Our starting design is a nanobody that sits against the helices and N-terminal strand of a LysR family transcriptional regulator from Bordetella hinzii.

The target sequence: MNRNLSLRHFRAFVAVAKTGSFTVAAKDLFLTQSALTATIQQFEEEIGFKLFDRSTRRVNLTAEAERFEAQAEHILRQFGLAPLLRTDQMA

The starting nanobody: QVQLQESGGGLVQAGGSLRLSCAASGSTSSIAVTGWYRQAPGKEREQVAGILSDGSTTYADSVKGRFTISRDNDTVYLQMNSLKPEDTAVYYCAAFALDRERPDTVYLYWGQGTQVTVSS

Backbone model:
């Protein structure tokens, strides 16, 4: 049984996907940018595909990540969590 | 916990069909998402299809209209029609499972993989 995943991995992914910015997502999650990057890298290692293309300065979802976003949101909702960035979130 | 067992792979001519099965056993009521993934030699792993516990489905653009994911009880299927040589890969079943007694934890389980080879 692998215990390297938690809801924070899914929250981190969704936050970056919604904001398009590691800096903004890190602030929203009360993390350093390096901690957020490490969390995303660990998530990518566990699921076996990349979530973001970092070959440019712009943060882009990979095609795999675009399809995965709905699954990640579904998982978060199963624990009674609203989408984390719906309203009232400070950037 | 959850164990996943794939079956149904094999060698098939282009234009043919295969049906993959992913049988889940153990604490299967905790599964929130099941997906089929594939990895060809020298390429990154990609998700080709997913099915959520509410029944909704997702597909990669490269397989839409040709592949169908479905679920019957604890078995998830991938019907693959109109197969092409570029569909050649090892196909993996994976499941994300929840533990409501430990709400911060999400488990990821992988099957062993089944080879699909499409010859021209």
């Amino acid at each position: 049984m692998n215990r390297n995943l938690s809801l924070r991995h899914f929250r981190a992914f969704v936050a970056v996907a919604k904001t398009g910015s590691f800096t903004v997502a890190a602030k929203d999650l009360f993390l350093t940018q390096s901690a957020l990057t490490a969390t995303i890298q660990q998530f990518e290692e566990e699921i076996g595909f990349k979530l973001f293309d970092r070959s440019t300065r712009r943060v882009n979802l990979t095609a795999e990540a675009e399809r995965f976003e709905a699954q990640a949101e579904h998982i978060l909702r199963q624990f009674g969590l609203a989408p984390l960035l719906r309203t009232d979130q400070m950037a | 916990q959850v164990q996943l067992q794939e079956s149904g792979g094999g060698l098939v001519q282009a234009g043919g069909s295969l049906r993959l099965s992913c049988a889940a056993s153990g604490s299967t009521s905790s599964i929130a998402v099941t997906g089929w993934y594939r990895q060809a030699p020298g390429k990154e792993r990609e998700q080709v299809a997913g099915i959520l516990s509410d029944g909704s489905t997702t597909y990669a653009d490269s397989v839409k209209g040709r592949f169908t994911i479905s679920r019957d009880n604890d078995t998830v299927y991938l019907q693959m029609n109109s197969l092409k040589p570029e569909d050649t890969a090892v196909y993996y079943c994976a499941a994300f499972a929840l533990d409501r007694e430990r709400p911060d934890t999400v488990y990821l389980y992988w099957g062993q993989g089944t080879q699909v080879t499409v010859s021209s």

All the structures and binding effects here are computed, not measured, so however plausible they look, they remain predictions. Residues are numbered sequentially along each chain, without an antibody scheme.

Look first at the binder's CDR3. Its F96 nestles among target L5, F10, I47, F68 and I75, and its L98, V106 and L108 extend that largely hydrophobic contact. From CDR2, S53 hydrogen-bonds to target H74 and T58 to target Q71. The framework joins in too, with binder Y37 resting on target F49.

We compare each variant with the reference, meaning the best design so far, and we begin with this one. Every edit is in the binder.

## Variant 1: V106L/L108H

We start with V106L/L108H, and predicted binding is weaker. In the reference, V106 lies against target F10 and F79, and L108 against target L5 and I47. Now the nanobody sits differently: L106 meets target Q71 and I75, while H108 only grazes target Q71. A larger side chain and a more polar one may fit the original hydrophobic surface poorly, though we cannot separate their effects.

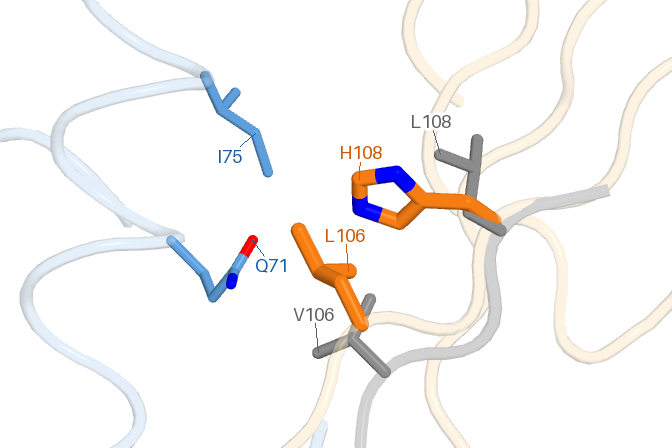
V106L/L108H near target Q71 and I75, with the old binder laid onto the new pose, old side chains in gray, new ones in orange and target residues in blue. Throughout, dashed lines are the polar contacts of just the one model drawn; the description keeps to bonds found in a majority of the models.

## Variant 2: R100Q/Y107W

R100Q/Y107W ranks about level with the reference. R100 only skims target Q78, and glutamine finds no lasting partner. At 107, tryptophan turns a faint contact with target R3 into packing against target R3 and N4, but binder L108 loses target L5. Perhaps gain and loss cancel. Neither edit is kept.

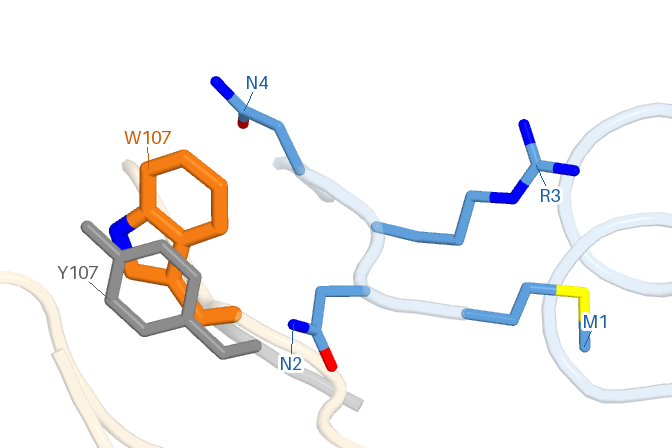
Y107W beside target M1, N2, R3 and N4.

## Variant 3: A32S/D104E

With A32S/D104E, predicted binding is essentially unchanged. S32 hydrogen-bonds to target Q78, which alanine hardly reaches. E104 keeps the backbone bond to target L7 and packs against that residue, adding a backbone hydrogen bond to target S6 and a salt bridge to target R11. The richer contacts do not explain the flat result, and the reference stays.

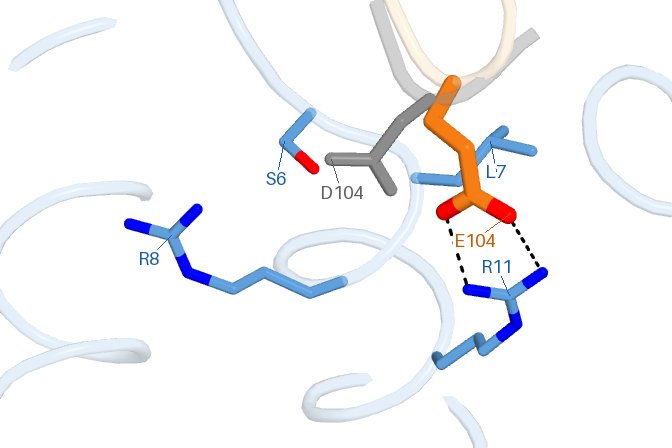
D104E with target S6, L7, R8 and R11.

## Variant 4: F96V/D99S

F96V/D99S is expected to hurt a great deal, and the nanobody can no longer be placed reliably. D99 merely brushes target F79, whereas F96 fills the hollow formed by target L5, F10, I47, F68 and I75. Valine would leave much of that space empty. The missing ring is the likelier cause, although the edits come together.

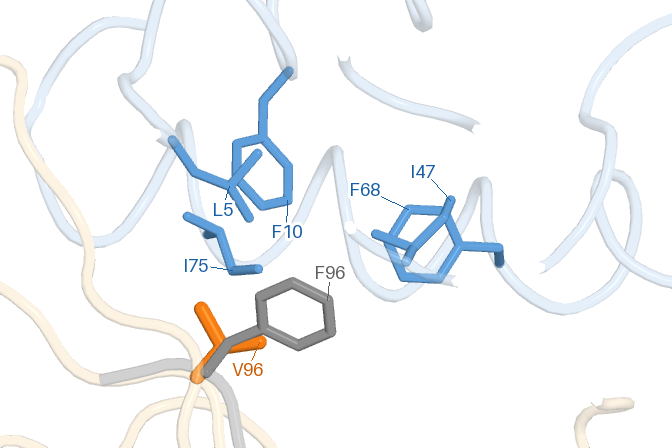
F96V among target L5, F10, I47, F68 and I75.

## Variant 5: T58I/T105S

Next comes T58I/T105S, which ranks higher. Position 58 trades its hydrogen bond to target Q71 for packing against target R67 and Q71. Both have polar tips on hydrocarbon stems, and those stems plausibly suit isoleucine. Position 105 stays in only light contact, while binder V106 gains target I75 and binder L108 loses target L5. We carry both edits into the new reference.

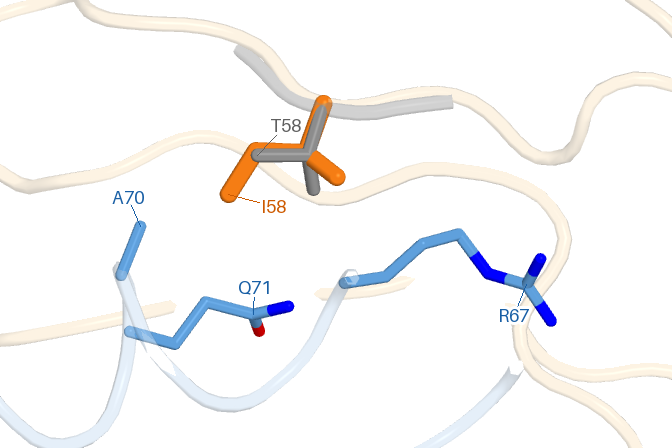
T58I beside target R67, A70 and Q71.

## Variant 6: D104L/V106Y

For D104L/V106Y, predicted binding is far weaker, with no dependable placement on the target. In the reference, D104 pairs backbone to backbone with target L7. V106 does the same with target L5, while its side chain fits against target F10, I75 and F79. Tyrosine may be too bulky there, prying the paired backbones apart, and leucine at 104 could contribute.

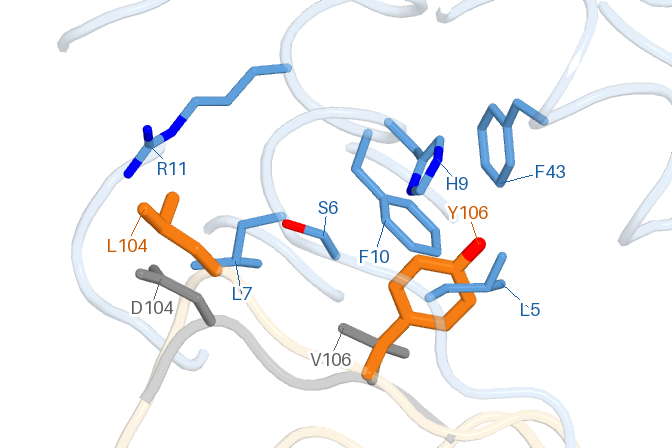
D104L/V106Y laid onto the earlier design's pose, near target L5, L7, F10 and R11.

## Variant 7: L108I

L108I, a single edit, ranks lower. Both isomers touch target I47, but isoleucine loses the backbone hydrogen bond to target R3. Binder V106 also loses target I75, although binder Y107 gains a hydrogen bond to target N4. Isoleucine branches closer to the backbone, which may disturb how this stretch lines up with the target strand. Leucine stays.

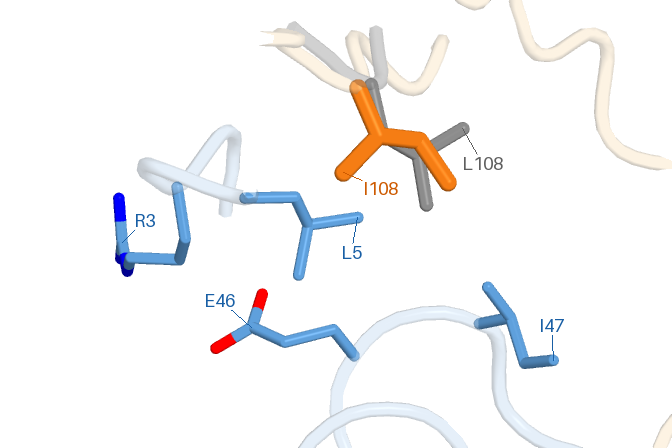
L108I with target R3, L5, E46 and I47.

## Variant 8: Y59F

Y59F is expected to make little difference. With or without its hydroxyl, the ring only skirts target R67, which suggests that the hydroxyl does little at this interface. The reference keeps its tyrosine.

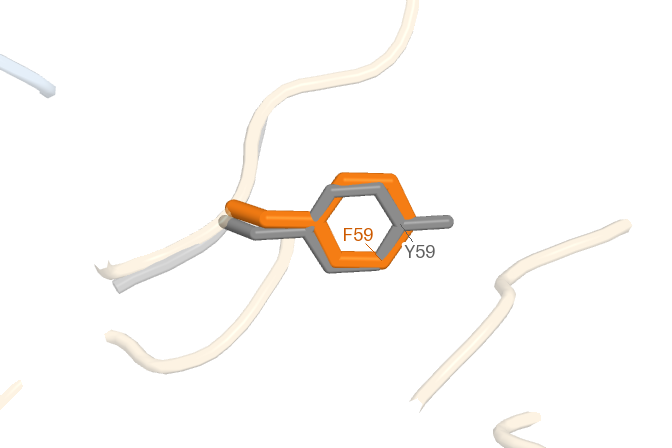
Y59F, with no target residue close enough to be drawn.

## Variant 9: L98R/S105E

With L98R/S105E, the design ranks lower. L98 lies against target Q78 and F79; arginine keeps F79 and hydrogen-bonds to its backbone, but gives up the packing on Q78. E105, like serine, hardly engages the target. Gains elsewhere, including a hydrogen bond from binder S53 to target Q78, do not rescue the variant. Bringing charges near a hydrophobic patch may cost more than those contacts return.

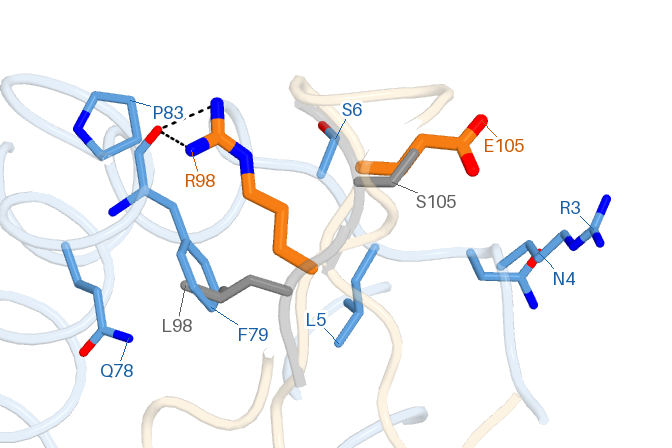
L98R/S105E near target L5, S6, Q78 and F79.

## Variant 10: L98F/V106D

L98F/V106D makes predicted binding much weaker, and no convincing bound arrangement emerges. Aspartate would put a negative charge where valine meets target F10, I75 and F79, and burying an unpaired charge is generally costly. Phenylalanine might also crowd leucine's spot beside target Q78 and F79. Either edit could be responsible.

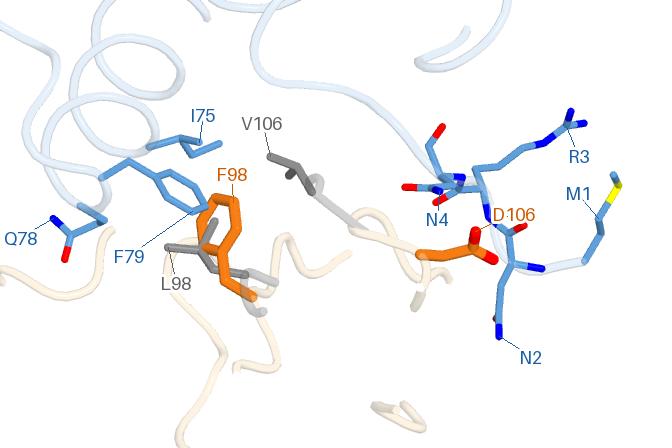
L98F/V106D laid onto the earlier design's pose, with target M1 through N4, I75, Q78 and F79.

## Variant 11: I58N/S105T

I58N/S105T is expected to hurt. Asparagine hydrogen-bonds to target Q71 in place of isoleucine's packing on target R67 and Q71, while the restored T105 remains marginal. CDR3 contacts shift as well: binder Y107 moves from target N4 to R3, binder Y109 gains target M1, and binder V106 loses both target I75 and its backbone bond to target L5. The cost could arise in either loop.

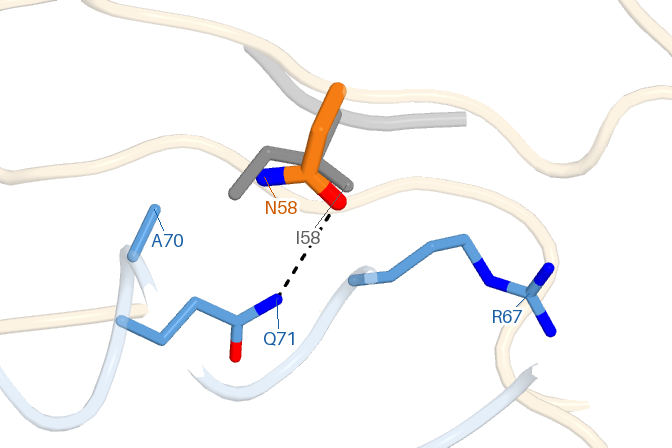
I58N beside target R67, A70 and Q71.

## Variant 12: S53G/L108R

S53G/L108R ranks far lower, leaving the nanobody's position uncertain. In the reference, S53 hydrogen-bonds to target H74 through both side chain and backbone, and L108 rests on target I47 while its backbone pairs with target R3. Glycine removes a hydroxyl, and arginine brings a charge to a hydrophobic contact. This pair alone cannot tell us which matters more.

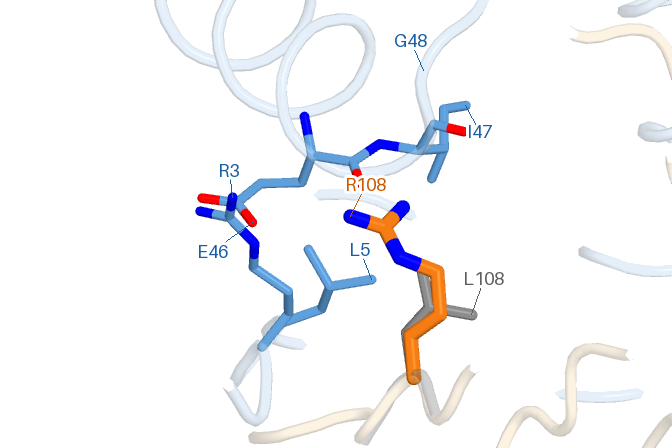
L108R laid onto the earlier design's pose, near target R3, L5, E46 and I47.

## Variant 13: S53G

Now take S53G alone: predicted binding is far weaker. Again there is no reliable complex, so this edit suffices for a large loss, and the effect of L108R remains unknown. The serine's hydrogen bonding to target H74 probably anchors CDR2, though glycine's flexibility may also loosen the loop.

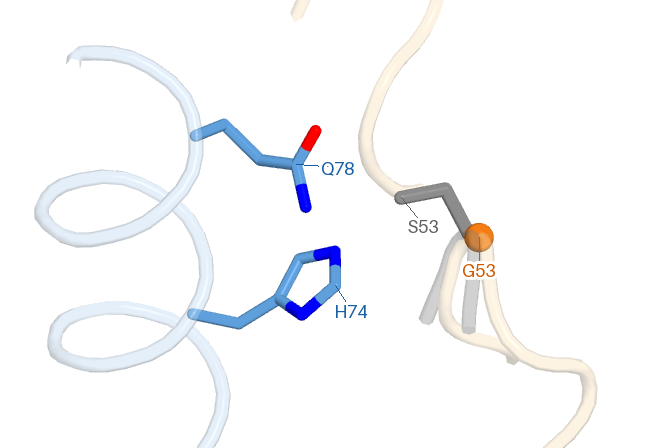
S53G with target H74 and Q78.

## Variant 14: A32K/L98A

A32K/L98A is expected to hurt badly, and the binder finds no clear seat. A32 lies close enough to target H74 for a backbone hydrogen bond, so a long lysine may lack room. Alanine at 98 would remove most of the side chain that meets target Q78 and F79. Crowding, lost packing or both could account for this.

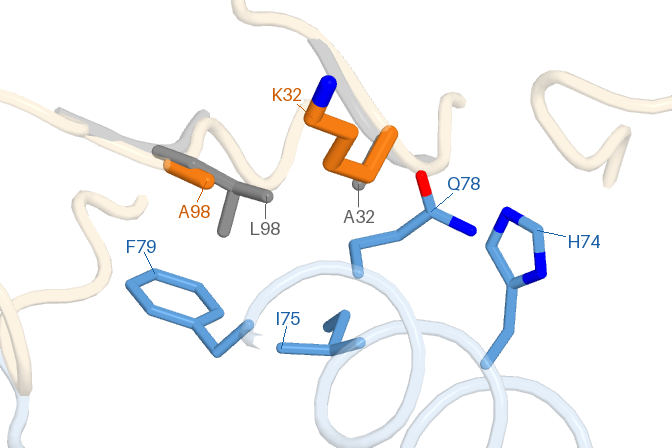
A32K/L98A near target H74, I75, Q78 and F79.

## Variant 15: L98V/Y107G

With L98V/Y107G, the design ranks much lower, and its placement is unresolved. Valine has less reach than leucine toward target Q78 and F79. Glycine removes the ring that rests on target N4 and may slacken the stretch of CDR3 that pairs with the target strand. We cannot divide the loss between them.

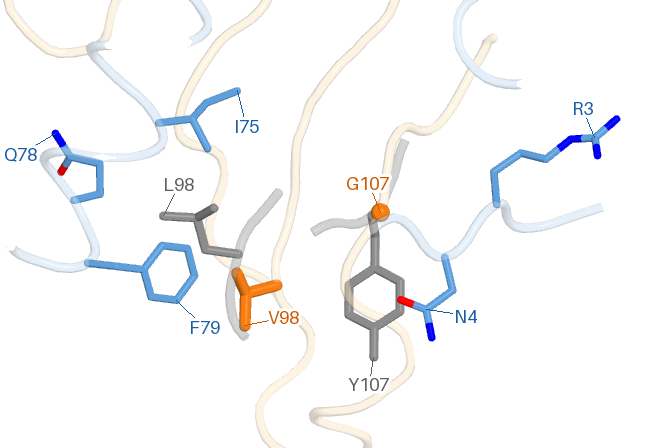
L98V/Y107G laid onto the earlier design's pose, with target R3, N4, Q78 and F79.

## Variant 16: L98Y/D104T

For L98Y/D104T, predicted binding is much weaker. Yet Y98 still lies against target Q78 and F79, and T104 keeps the backbone bond to target L7. Binder A32 loses its backbone hydrogen bond to target H74, while binder S53 gains target Q78 and binder V106 gains target L7. These modest shifts do not explain so large a drop.

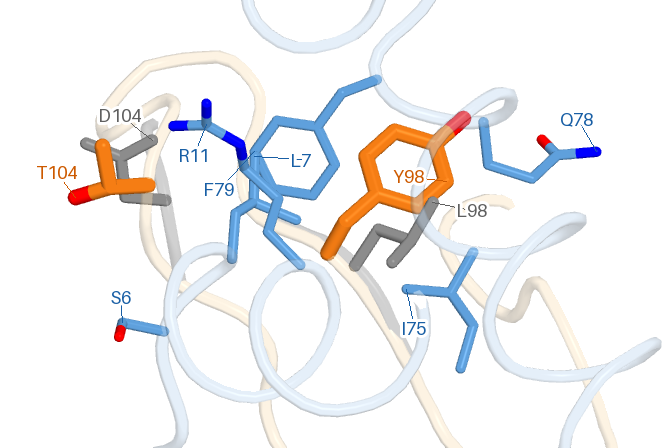
L98Y/D104T near target L7, R11, Q78 and F79.

## Variant 17: Y107N

Y107N is expected to help. Where tyrosine leans on target N4, asparagine hydrogen-bonds to it. The neighbours respond too: binder R102 also bonds to target N4, binder S105 bonds to the backbone of target L5, and binder W110 settles against target M1. A compact polar side chain seems to let the loop fit the target's N-terminus more closely. Y107N joins T58I/T105S in the reference.

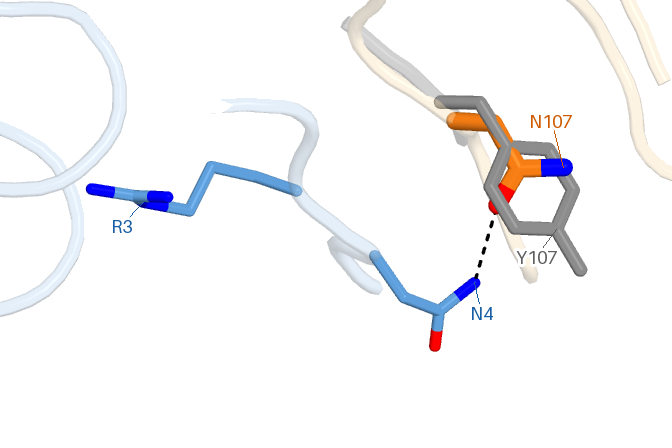
Y107N beside target R3 and N4.

## Variant 18: I58N

I58N, this time by itself, ranks lower. Packing against target R67 and Q71 again gives way to a hydrogen bond with Q71, and binder L52 picks up a contact with that same glutamine. With the edit isolated, we can infer that nonpolar coverage serves this patch better than a hydrogen bond, perhaps because water competes for the bond. Isoleucine stays.

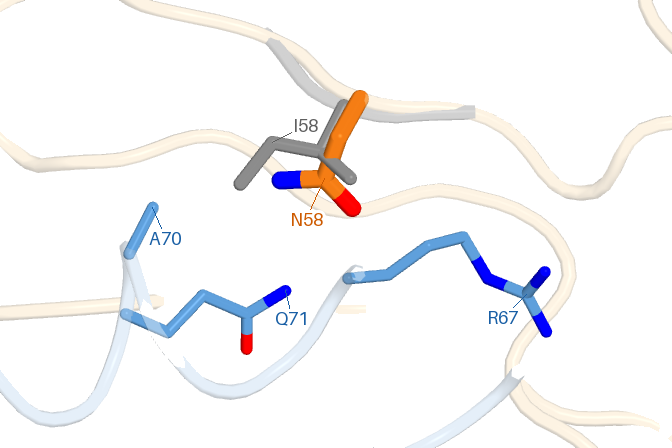
I58N with target R67, A70 and Q71.

## Variant 19: Y59K/L98I

With Y59K/L98I, predicted binding is stronger. Lysine, like tyrosine, only grazes target R67, and isoleucine covers target Q78 and F79 as leucine does. The contacts therefore offer no explanation. Isoleucine may fit a little more snugly, but neither edit can take the credit alone. Both are carried forward.

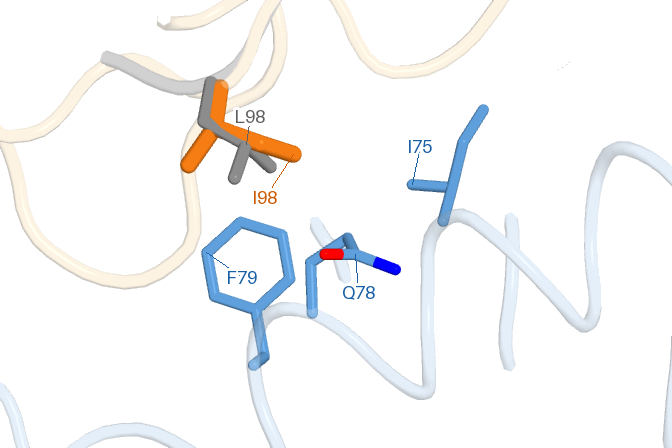
L98I beside target I75, Q78 and F79.

## What this target wants

The best design overall carries T58I/Y59K/L98I/T105S/Y107N. It ranks far higher than the start, and its interface is predicted with confidence.

Its sequence: QVQLQESGGGLVQAGGSLRLSCAASGSTSSIAVTGWYRQAPGKEREQVAGILSDGSTIKADSVKGRFTISRDNDTVYLQMNSLKPEDTAVYYCAAFAIDRERPDSVNLYWGQGTQVTVSS

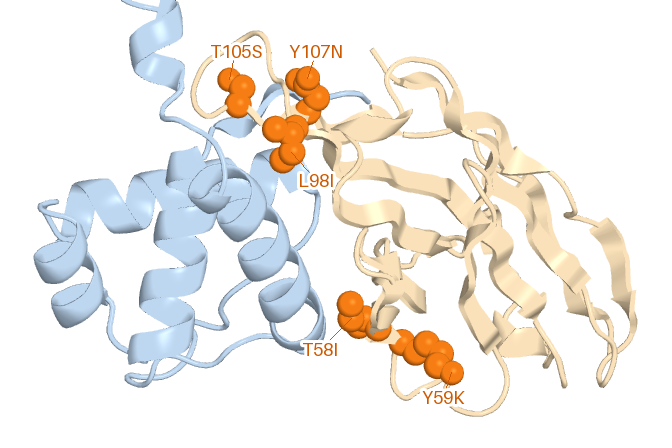
The whole final complex, with the target in pale blue, the binder in pale orange and side chains that differ from the start as orange spheres.

The predictions favor a closely fitted hydrophobic centre. That means an aromatic ring at binder 96 for the hollow around target F10 and F68, a small nonpolar valine at 106, and leucine at 108 against target I47. At binder 98, they favor isoleucine or leucine against target Q78 and F79. Smaller, aromatic and charged replacements there all rank lower, though each comes with a second edit.

Around that centre, they favor backbone pairing of binder 104, 106 and 108 with target L7, L5 and R3, along with a compact polar asparagine at binder 107 for target N4. In CDR2, they favor serine at 53 to hydrogen-bond with target H74, and nonpolar isoleucine at 58 across target R67 and Q71.

They argue against glycine at binder 53, asparagine at 58 and isoleucine at 108 and, less certainly, against shrinking 96 or adding bulk or charge at 106. Extra polar contacts at the rim, even a salt bridge, are not necessarily expected to help. The favored designs keep the hydrophobic centre filled and the backbones paired.